User: The target is the response regulator Stage 0 sporulation protein F from Bacillaceae, and the binder is a nanobody.

Target sequence: MKKILIVDDQYGIRVLLSELFKKEGYQTLQAANGMTAIELVKQECPDLVILDLKMPGMDGLEVFKNLKKLNEGVQVIFMTAYGELQLVQEFMKLGAITHFAKPFDIEEVCRTVKRVVPLDTKEMVRTK

Starting nanobody: QVQLQESGGGLVQPGGSLRLSCAASGFTIRSAIMSWVRQAPGEGREWVSDILVDTGLTFYADSVKGRFTIARDNVKNTLYLLMDSLKSDDTAVYYCARSNRITIGRMEYYDHWGQGTQVTVSS

Modelled complex:
């Protein structure tokens, strides 16, 4: 089963995203801060991390760099505040898959996650 | 043309109950977060409750927790607010609202609102 780690300091947002992704067939993990996120990546090796850049007491760029050190193959989508273009560019250079501006569109988030972490691979289709 | 129409308001005694309905048209509520918001006379709008309709996940303001229940009927495309143990403080116009965004109680992101239904709690 594919695992998604949701990193956001807002409990309600983590639970909303978790329930949406569980409905789609993913297992979910939740972290309220960067330290917990780093530990969960180390312990659980999630297939995707959705990382909020704007959390109190946390530098999202430093968290992302640490996640990559622990697991070079970890896929990261990051969540931005409106108008954070320079951070977006830096994260994309570091290998983040894509980004979303909060608040997320429900359908767009689900569609993107399904594209990045497909659940059904019964058909053998080699694209890479 | 998204439309939301509330009904079920009225006059009720303290300790009483009411069920509010919100009929939706022009979209399927299953795809959205649906909300109840109230506005007491002379006050700003106060968030009451959200539901992620597709999963049934709910959130409540502390002021109504344990007394109010948000519910939905996907077949009728209708949102409900079941209000129990009503207090005079609950007197307000009640609005339903919609969001396609992942938010809780952030009314600035609600993109459609109903006309409201009056609830009056008075002895």
């Amino acid at each position: 089963m594919k695992k998604i780690l949701i990193v956001d300091d807002q409990y309600g947002i983590r639970v909303l995203l978790s329930e949406l992704f569980k409905k789609e067939g993913y297992q979910t993990l939740q972290a309220a801060n960067g330290m917990t996120a780093i530990e969960l990546v180390k312990q659980e090796c999630p297939d995707l991390v959705i990382l909020d850049l704007k959390m109190p007491g946390m530098d999202g760029l430093e968290v992302f760099k640490n996640l990559k050190k622990l697991n070079e193959g970890v896929q990261v989508i990051f969540m931005t505040a409106y108008g954070e273009l320079q951070l977006v560019q830096e994260f994309m250079k570091l290998g983040a898959i894509t980004h979303f501006a909060k608040p997320f569109d429900i359908e767009e988030v689900c569609r993107t996650v399904k594209r990045v972490v497909p659940l059904d691979t019964k058909e053998m289709v080699r694209t890479k | 043309q998204v439309q939301l129409q509330e009904s079920g308001g009225g006059l009720v005694q303290p300790g009483g109950s009411l069920r509010l309905s919100c009929a939706a048209s022009g979209f399927t509520i299953r795809s959205a977060i649906m909300s109840w918001v109230r506005q007491a006379p002379g006050e700003g709008r106060e968030w009451v409750s959200d539901i992620l309709v597709d999963t049934g996940l709910t959130f409540y303001a502390d002021s109504v927790k344990g007394r109010f229940t948000i519910a939905r009927d996907n077949v009728k495309n209708t949102l409900y607010l079941l209000m129990d143990s009503l207090k005079s403080d609950d007197t307000a116009v009640y609005y339903c609202a919609r969001s396609n965004r992942i938010t809780i109680g952030r009314m600035e992101y609600y993109d459609h609102w109903g006309q409201g239904t009056q609830v009056t709690v008075s002895s």

Where is the site?

Model: It spans a helical stretch of the target from G12 to E24, a loop from P103 to D105, and the helix that follows, including I106 and E107. Numbering is sequential along each chain and follows no antibody scheme. Every structure and binding verdict here comes from computation rather than experiment.

User: Call the best design so far the baseline, and make each substitution in it. Binder F59, in CDR2, rests on target G12 and L16. Suppose someone swaps in F59V. Is that an upgrade for binding?

Model: No, a large predicted downgrade, with no reliable pose. Glycine has no side chain, so a broad ring can lie close to the helix at target G12; valine probably cannot cover that patch.

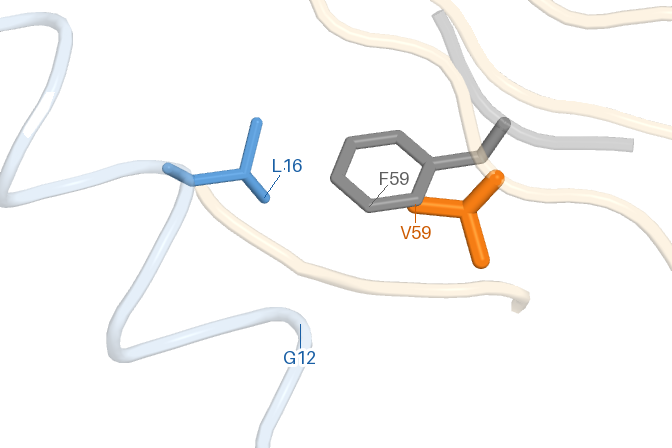
F59V beside target G12 and L16, with the old side chain gray, the new one orange and target residues blue. In every panel, a dashed line is a polar contact in that particular model; some don't hold up in repeat predictions, and the text doesn't count them.

User: Binder I33, in CDR1, contacts target L16 and I106. Describe the binding consequence of I33W.

Model: Steep predicted decline. The design's placement is uncertain, but tryptophan may be too bulky for the space beside these two aliphatic residues.

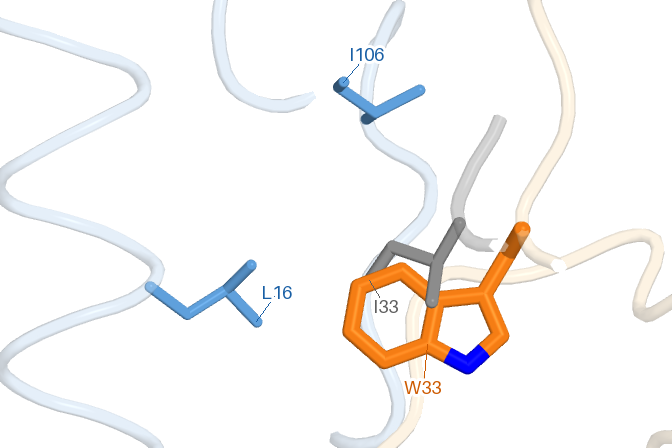
I33W with target L16 and I106.

User: Back at the binder's ring over target G12 and L16, does F59S bind more tightly or more loosely than the baseline?

Model: Far more loosely, by prediction, and its contacts cannot be assigned. A small, polar serine presumably leaves the hydrophobic surface of target L16 exposed.

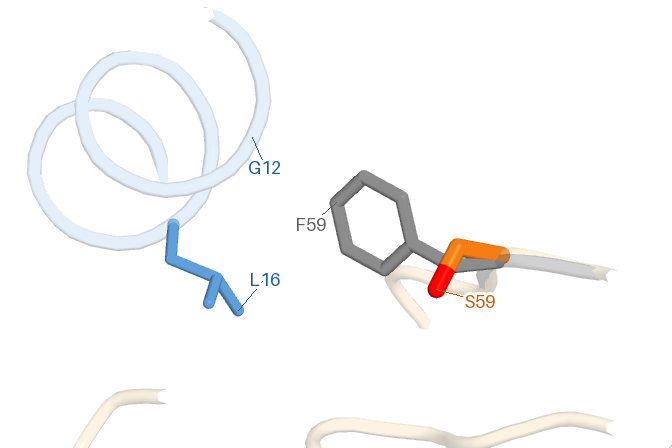
F59S laid onto the earlier design's pose, with target G12 and L16.

User: In CDR3, binder N100 forms a backbone-to-backbone hydrogen bond with target I106, and binder T103 leans on target P103. Does N100P/T103Y bring about stronger binding?

Model: No, predicted binding weakens greatly, and no dependable pose emerges. Proline restricts the backbone and lacks an amide hydrogen, so it could disrupt that bond, while tyrosine could crowd the target loop. Either or both may be responsible.

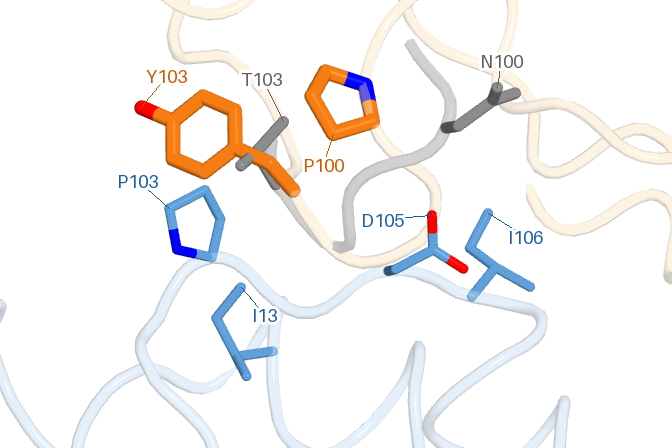
N100P/T103Y laid onto the earlier design's pose, with target I13, P103, D105 and I106.

User: Binder R101, also in CDR3, lies against target P103 and D105. Would R101H be an upgrade?

Model: No, a predicted downgrade, with the new contacts unresolved. Histidine is shorter, stiffer and mostly neutral, so it may suit the surroundings of the target's acidic D105 less well than a flexible, positive side chain.

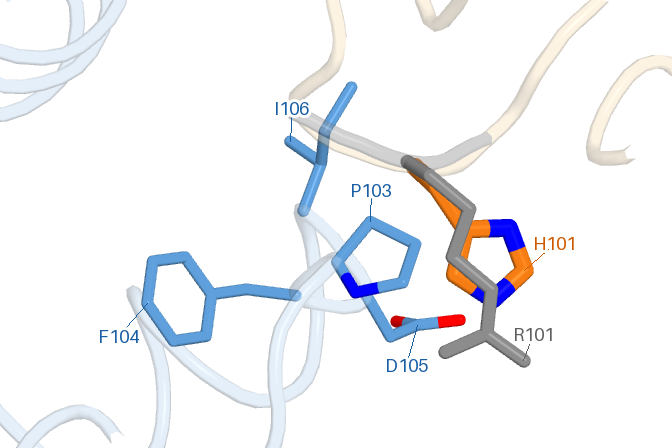
R101H with target P103, F104, D105 and I106.

User: I33V trims the binder's isoleucine that meets target L16 and I106. In brief, what is the binding consequence?

Model: A large computed decline, without a trustworthy pose. Valine is only one carbon smaller. Taken with the tryptophan result, this suggests a closely fitted space that needs isoleucine's reach but has little room to spare.

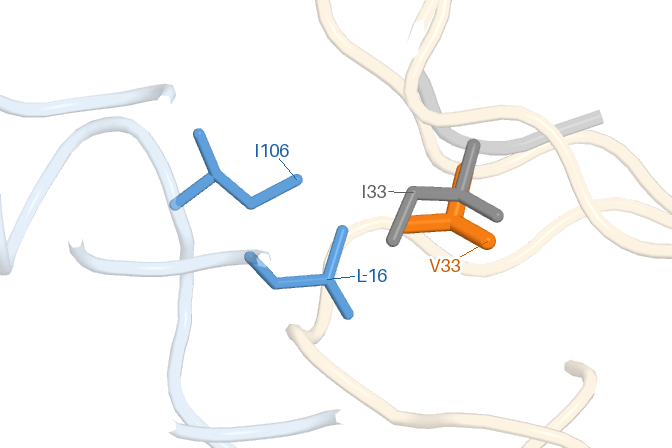
I33V beside target L16 and I106.

User: Binder L52, in CDR2, sits against target L16 and L20. Is L52F tighter or looser than the baseline?

Model: Much looser, the prediction says. Its geometry is unsettled, but a flat, rigid ring may fail to nest among the target's leucines, even though it is hydrophobic too.

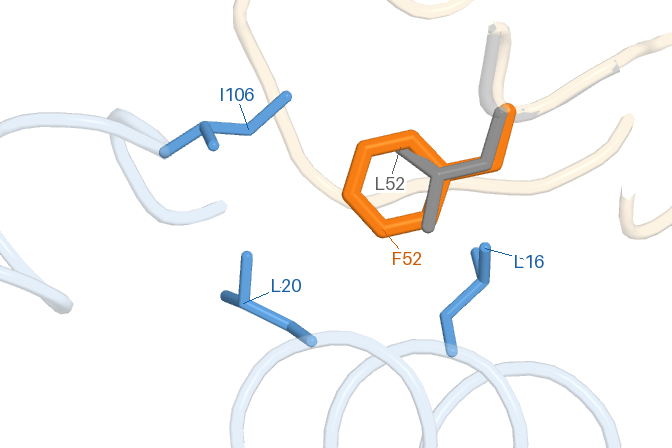
L52F with target L16, L20 and I106.

User: Binder F59 and I104, the latter in CDR3, both cover target G12 and L16. Does F59Y/I104N strengthen binding?

Model: No, modelled binding is far weaker, and the nanobody cannot be placed reliably. Both substitutions bring polar groups to a nonpolar patch, where shedding water is likely to be costly. Their separate effects are unknown.

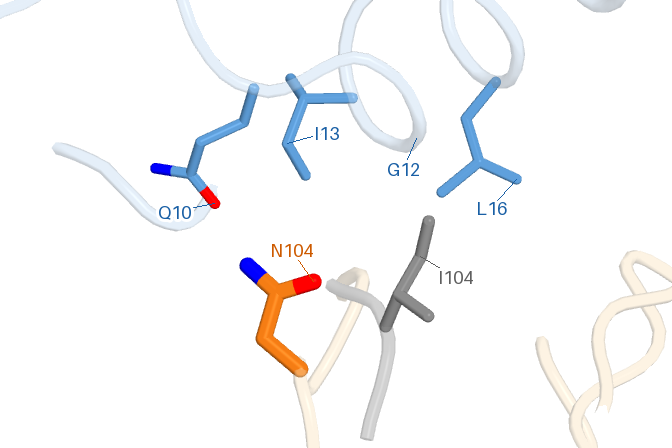
I104N laid onto the earlier design's pose, with target Q10, G12, I13 and L16.

User: Binder D54, in CDR2, makes a salt bridge with target K23. Suppose it changes along with the ring over target G12 and L16, giving D54F/F59L. An upgrade?

Model: No, a computed downgrade, with no clear pose. Phenylalanine cannot form the salt bridge, and leucine lacks the ring's flat face, but this design does not show which change matters more.

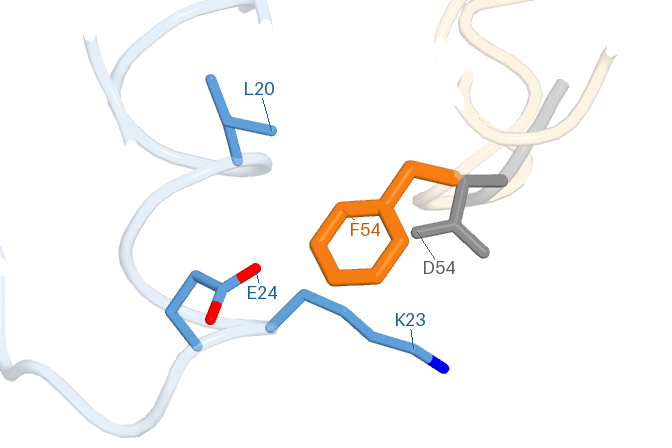
D54F with target L20, K23 and E24.

User: Binder T103 touches target P103. Sum up the binding consequence of T103W alone.

Model: Sharp predicted decline. The new contacts are uncertain, though a large ring may not fit beside the target loop. That would also be consistent with the earlier design containing T103Y.

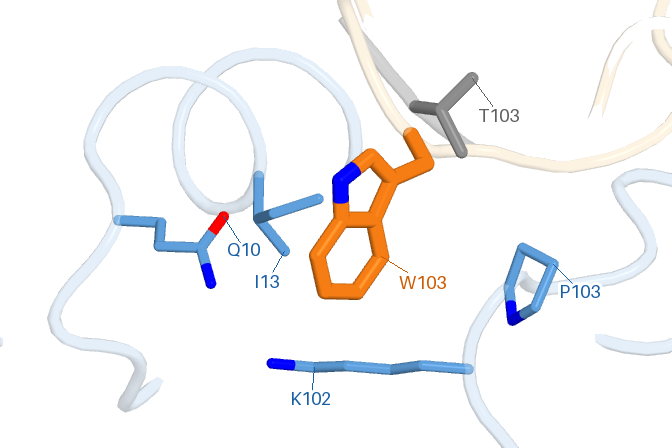
T103W with target Q10, I13, K102 and P103.

User: L52V shortens the binder's leucine next to target L16 and L20. Does it bind more tightly or more loosely?

Model: It is expected to bind far more loosely, and it has no convincing pose. Valine may fall short of the target's leucines. Since phenylalanine also fares badly, leucine's particular shape seems to matter.

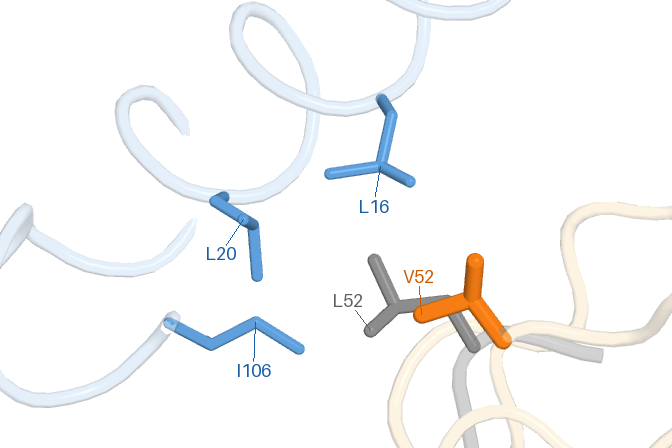
L52V beside target L16, L20 and I106.

User: Binder Y109, in CDR3, rests on target P103, while binder F59 covers target G12 and L16. Does F59G/Y109I bring about stronger binding?

Model: No, computed binding drops steeply, leaving the arrangement in doubt. Aromatic cover is removed from both parts of the site. Losing the binder's F59 ring could be enough to explain this, so Y109I cannot be judged separately.

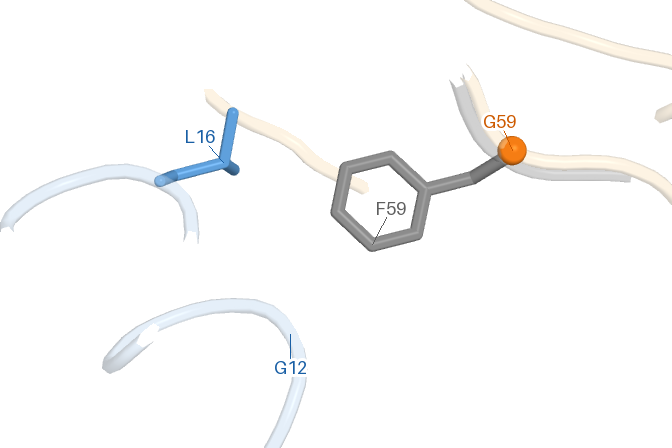
F59G laid onto the earlier design's pose, with target G12 and L16.

User: Binder A32, in CDR1, only grazes target I106. Suppose A32I/F59W enlarges both it and the ring on target G12 and L16. Is that an upgrade?

Model: No, a major predicted downgrade, with no contacts to rely on. Tryptophan may be too large despite being aromatic, although A32I could also contribute. The starting nanobody remains the baseline.

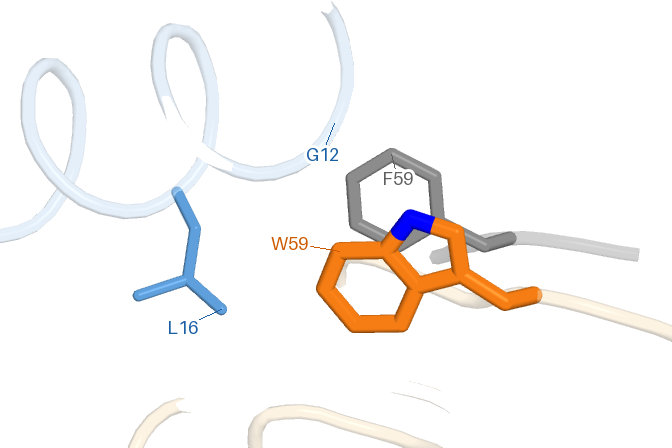
F59W with target G12 and L16.

User: Binder L57, in CDR2, contacts target V15, L16 and E19. Briefly, what does L57V do to binding?

Model: Predicted improvement, so L57V enters the baseline. Binder V57 keeps only the contact with target E19, while binder F59 now also reaches target V15. The shorter side chain may give the neighbouring ring room to settle against the helix.

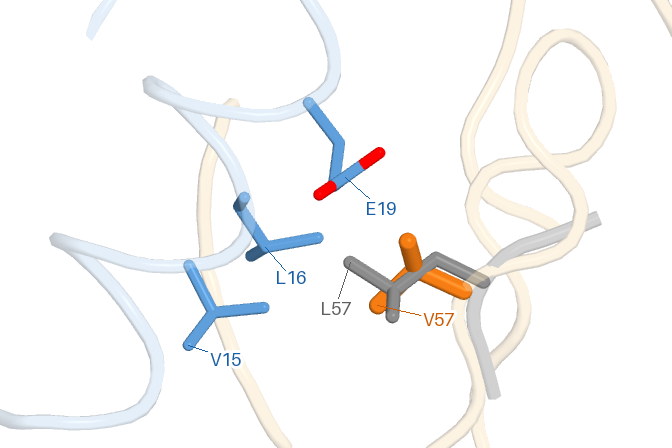
L57V with target V15, L16 and E19.

User: Binder F59 now covers target G12, V15 and L16, and binder I33 meets target L16 and I106. Is I33L/F59I tighter or looser than this baseline?

Model: Far looser, as modelled, so neither substitution is kept. Binder L33 only brushes target L16 and I106, and binder I59 scarcely reaches target G12. Elsewhere, binder V57, R101 and I104 gain contacts with target L16, F104 and I13 respectively, while binder T103 loses target P103. The gains apparently cannot offset the slacker packing in the hydrophobic centre.

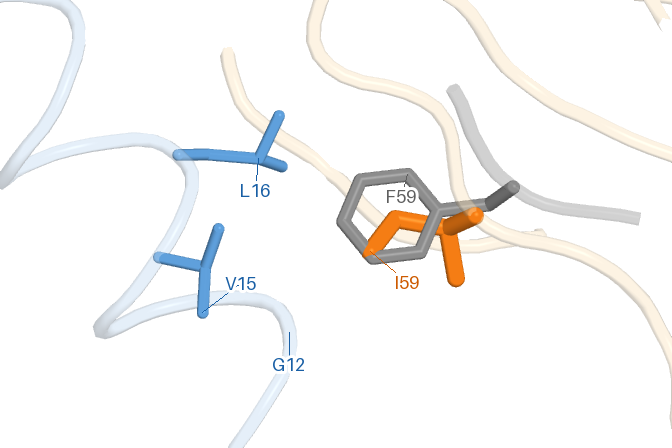
F59I with target G12, V15 and L16.

User: In the baseline, binder R101 lies on target P103 and hydrogen-bonds to its backbone, and binder A32 grazes target I106. Does A32Y/R101K bring about stronger binding?

Model: Yes, stronger binding is predicted, and both substitutions join the baseline. Binder Y32 still only skims target I106, and binder K101 stays against target P103 without the hydrogen bond. These contacts do not explain the gain, and neither substitution can be credited alone.

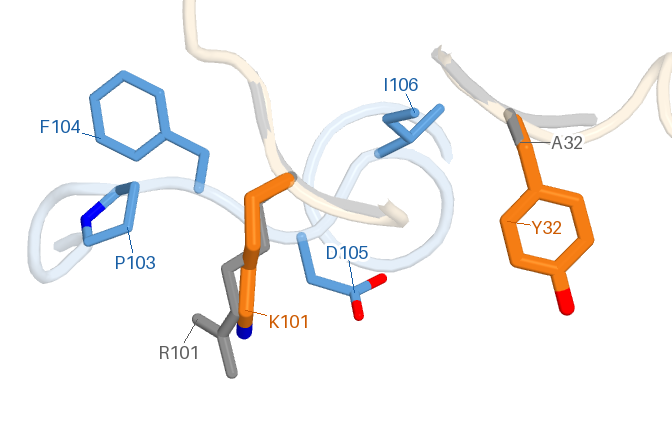
A32Y/R101K with target P103, F104, D105 and I106.

User: Binder D54 now rests against target K23, close to the like charge of target E24. Suppose someone swaps in D54R. Is that an upgrade?

Model: Yes, a predicted upgrade, and it is carried forward. Binder R54 lies along target L20 and K23 and forms salt bridges with target E24 and E107. Reversing the charge probably turns repulsion into attraction, while arginine's long stem adds packing.

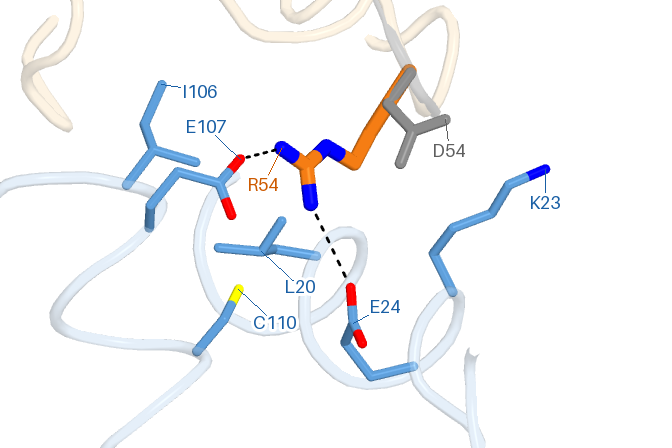
D54R with target L20, K23, E24, I106, E107 and C110.

User: Which design is best overall?

Model: The one carrying A32Y/D54R/L57V/R101K. Its predicted binding is far better than that of the start, and its interface is modelled with confidence.

Its sequence: QVQLQESGGGLVQPGGSLRLSCAASGFTIRSYIMSWVRQAPGEGREWVSDILVRTGVTFYADSVKGRFTIARDNVKNTLYLLMDSLKSDDTAVYYCARSNKITIGRMEYYDHWGQGTQVTVSS

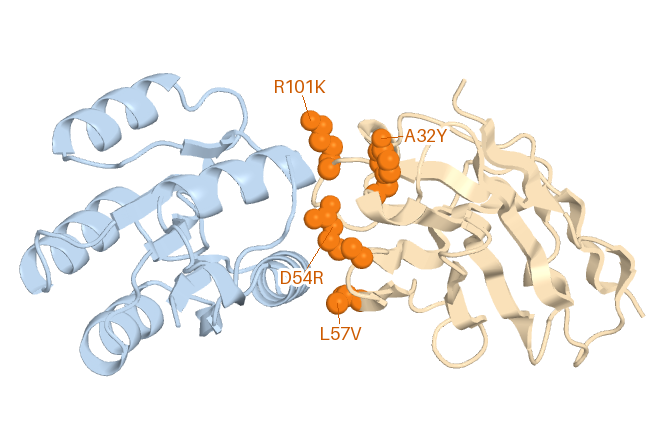
The whole final complex, with the target pale blue, the binder pale orange and side chains that differ from the start as orange spheres.

User: What does this target want from a binder?

Model: The predictions favor closely fitted hydrophobic side chains around target L16, supplied by binder I33, L52, F59, I102 and I104. Both larger and smaller replacements fare badly at binder positions 33 and 52, and every design that replaces F59 falls behind. At binder position 57, valine is preferred to leucine, perhaps because it makes room for that ring.

Along the target loop and the start of the next helix, the favored design pairs the backbones of binder I102 and N100 with those of target F104 and I106. Binder N100 also hydrogen-bonds to target D105, and binder K101, T103 and Y109 gather around target P103. The case for binder I102 rests on contacts alone, and binder Y32 and K101 are supported only as a pair. Near target E24 and E107, the predictions favor a long, positive side chain, arginine, at binder position 54.

They argue against bulky rings at binder positions 33, 52 and 103, histidine at 101, and small or polar replacements for the ring over target G12 and L16. Proline at binder position 100 and asparagine at 104 are also suspect, though each appears only alongside another substitution.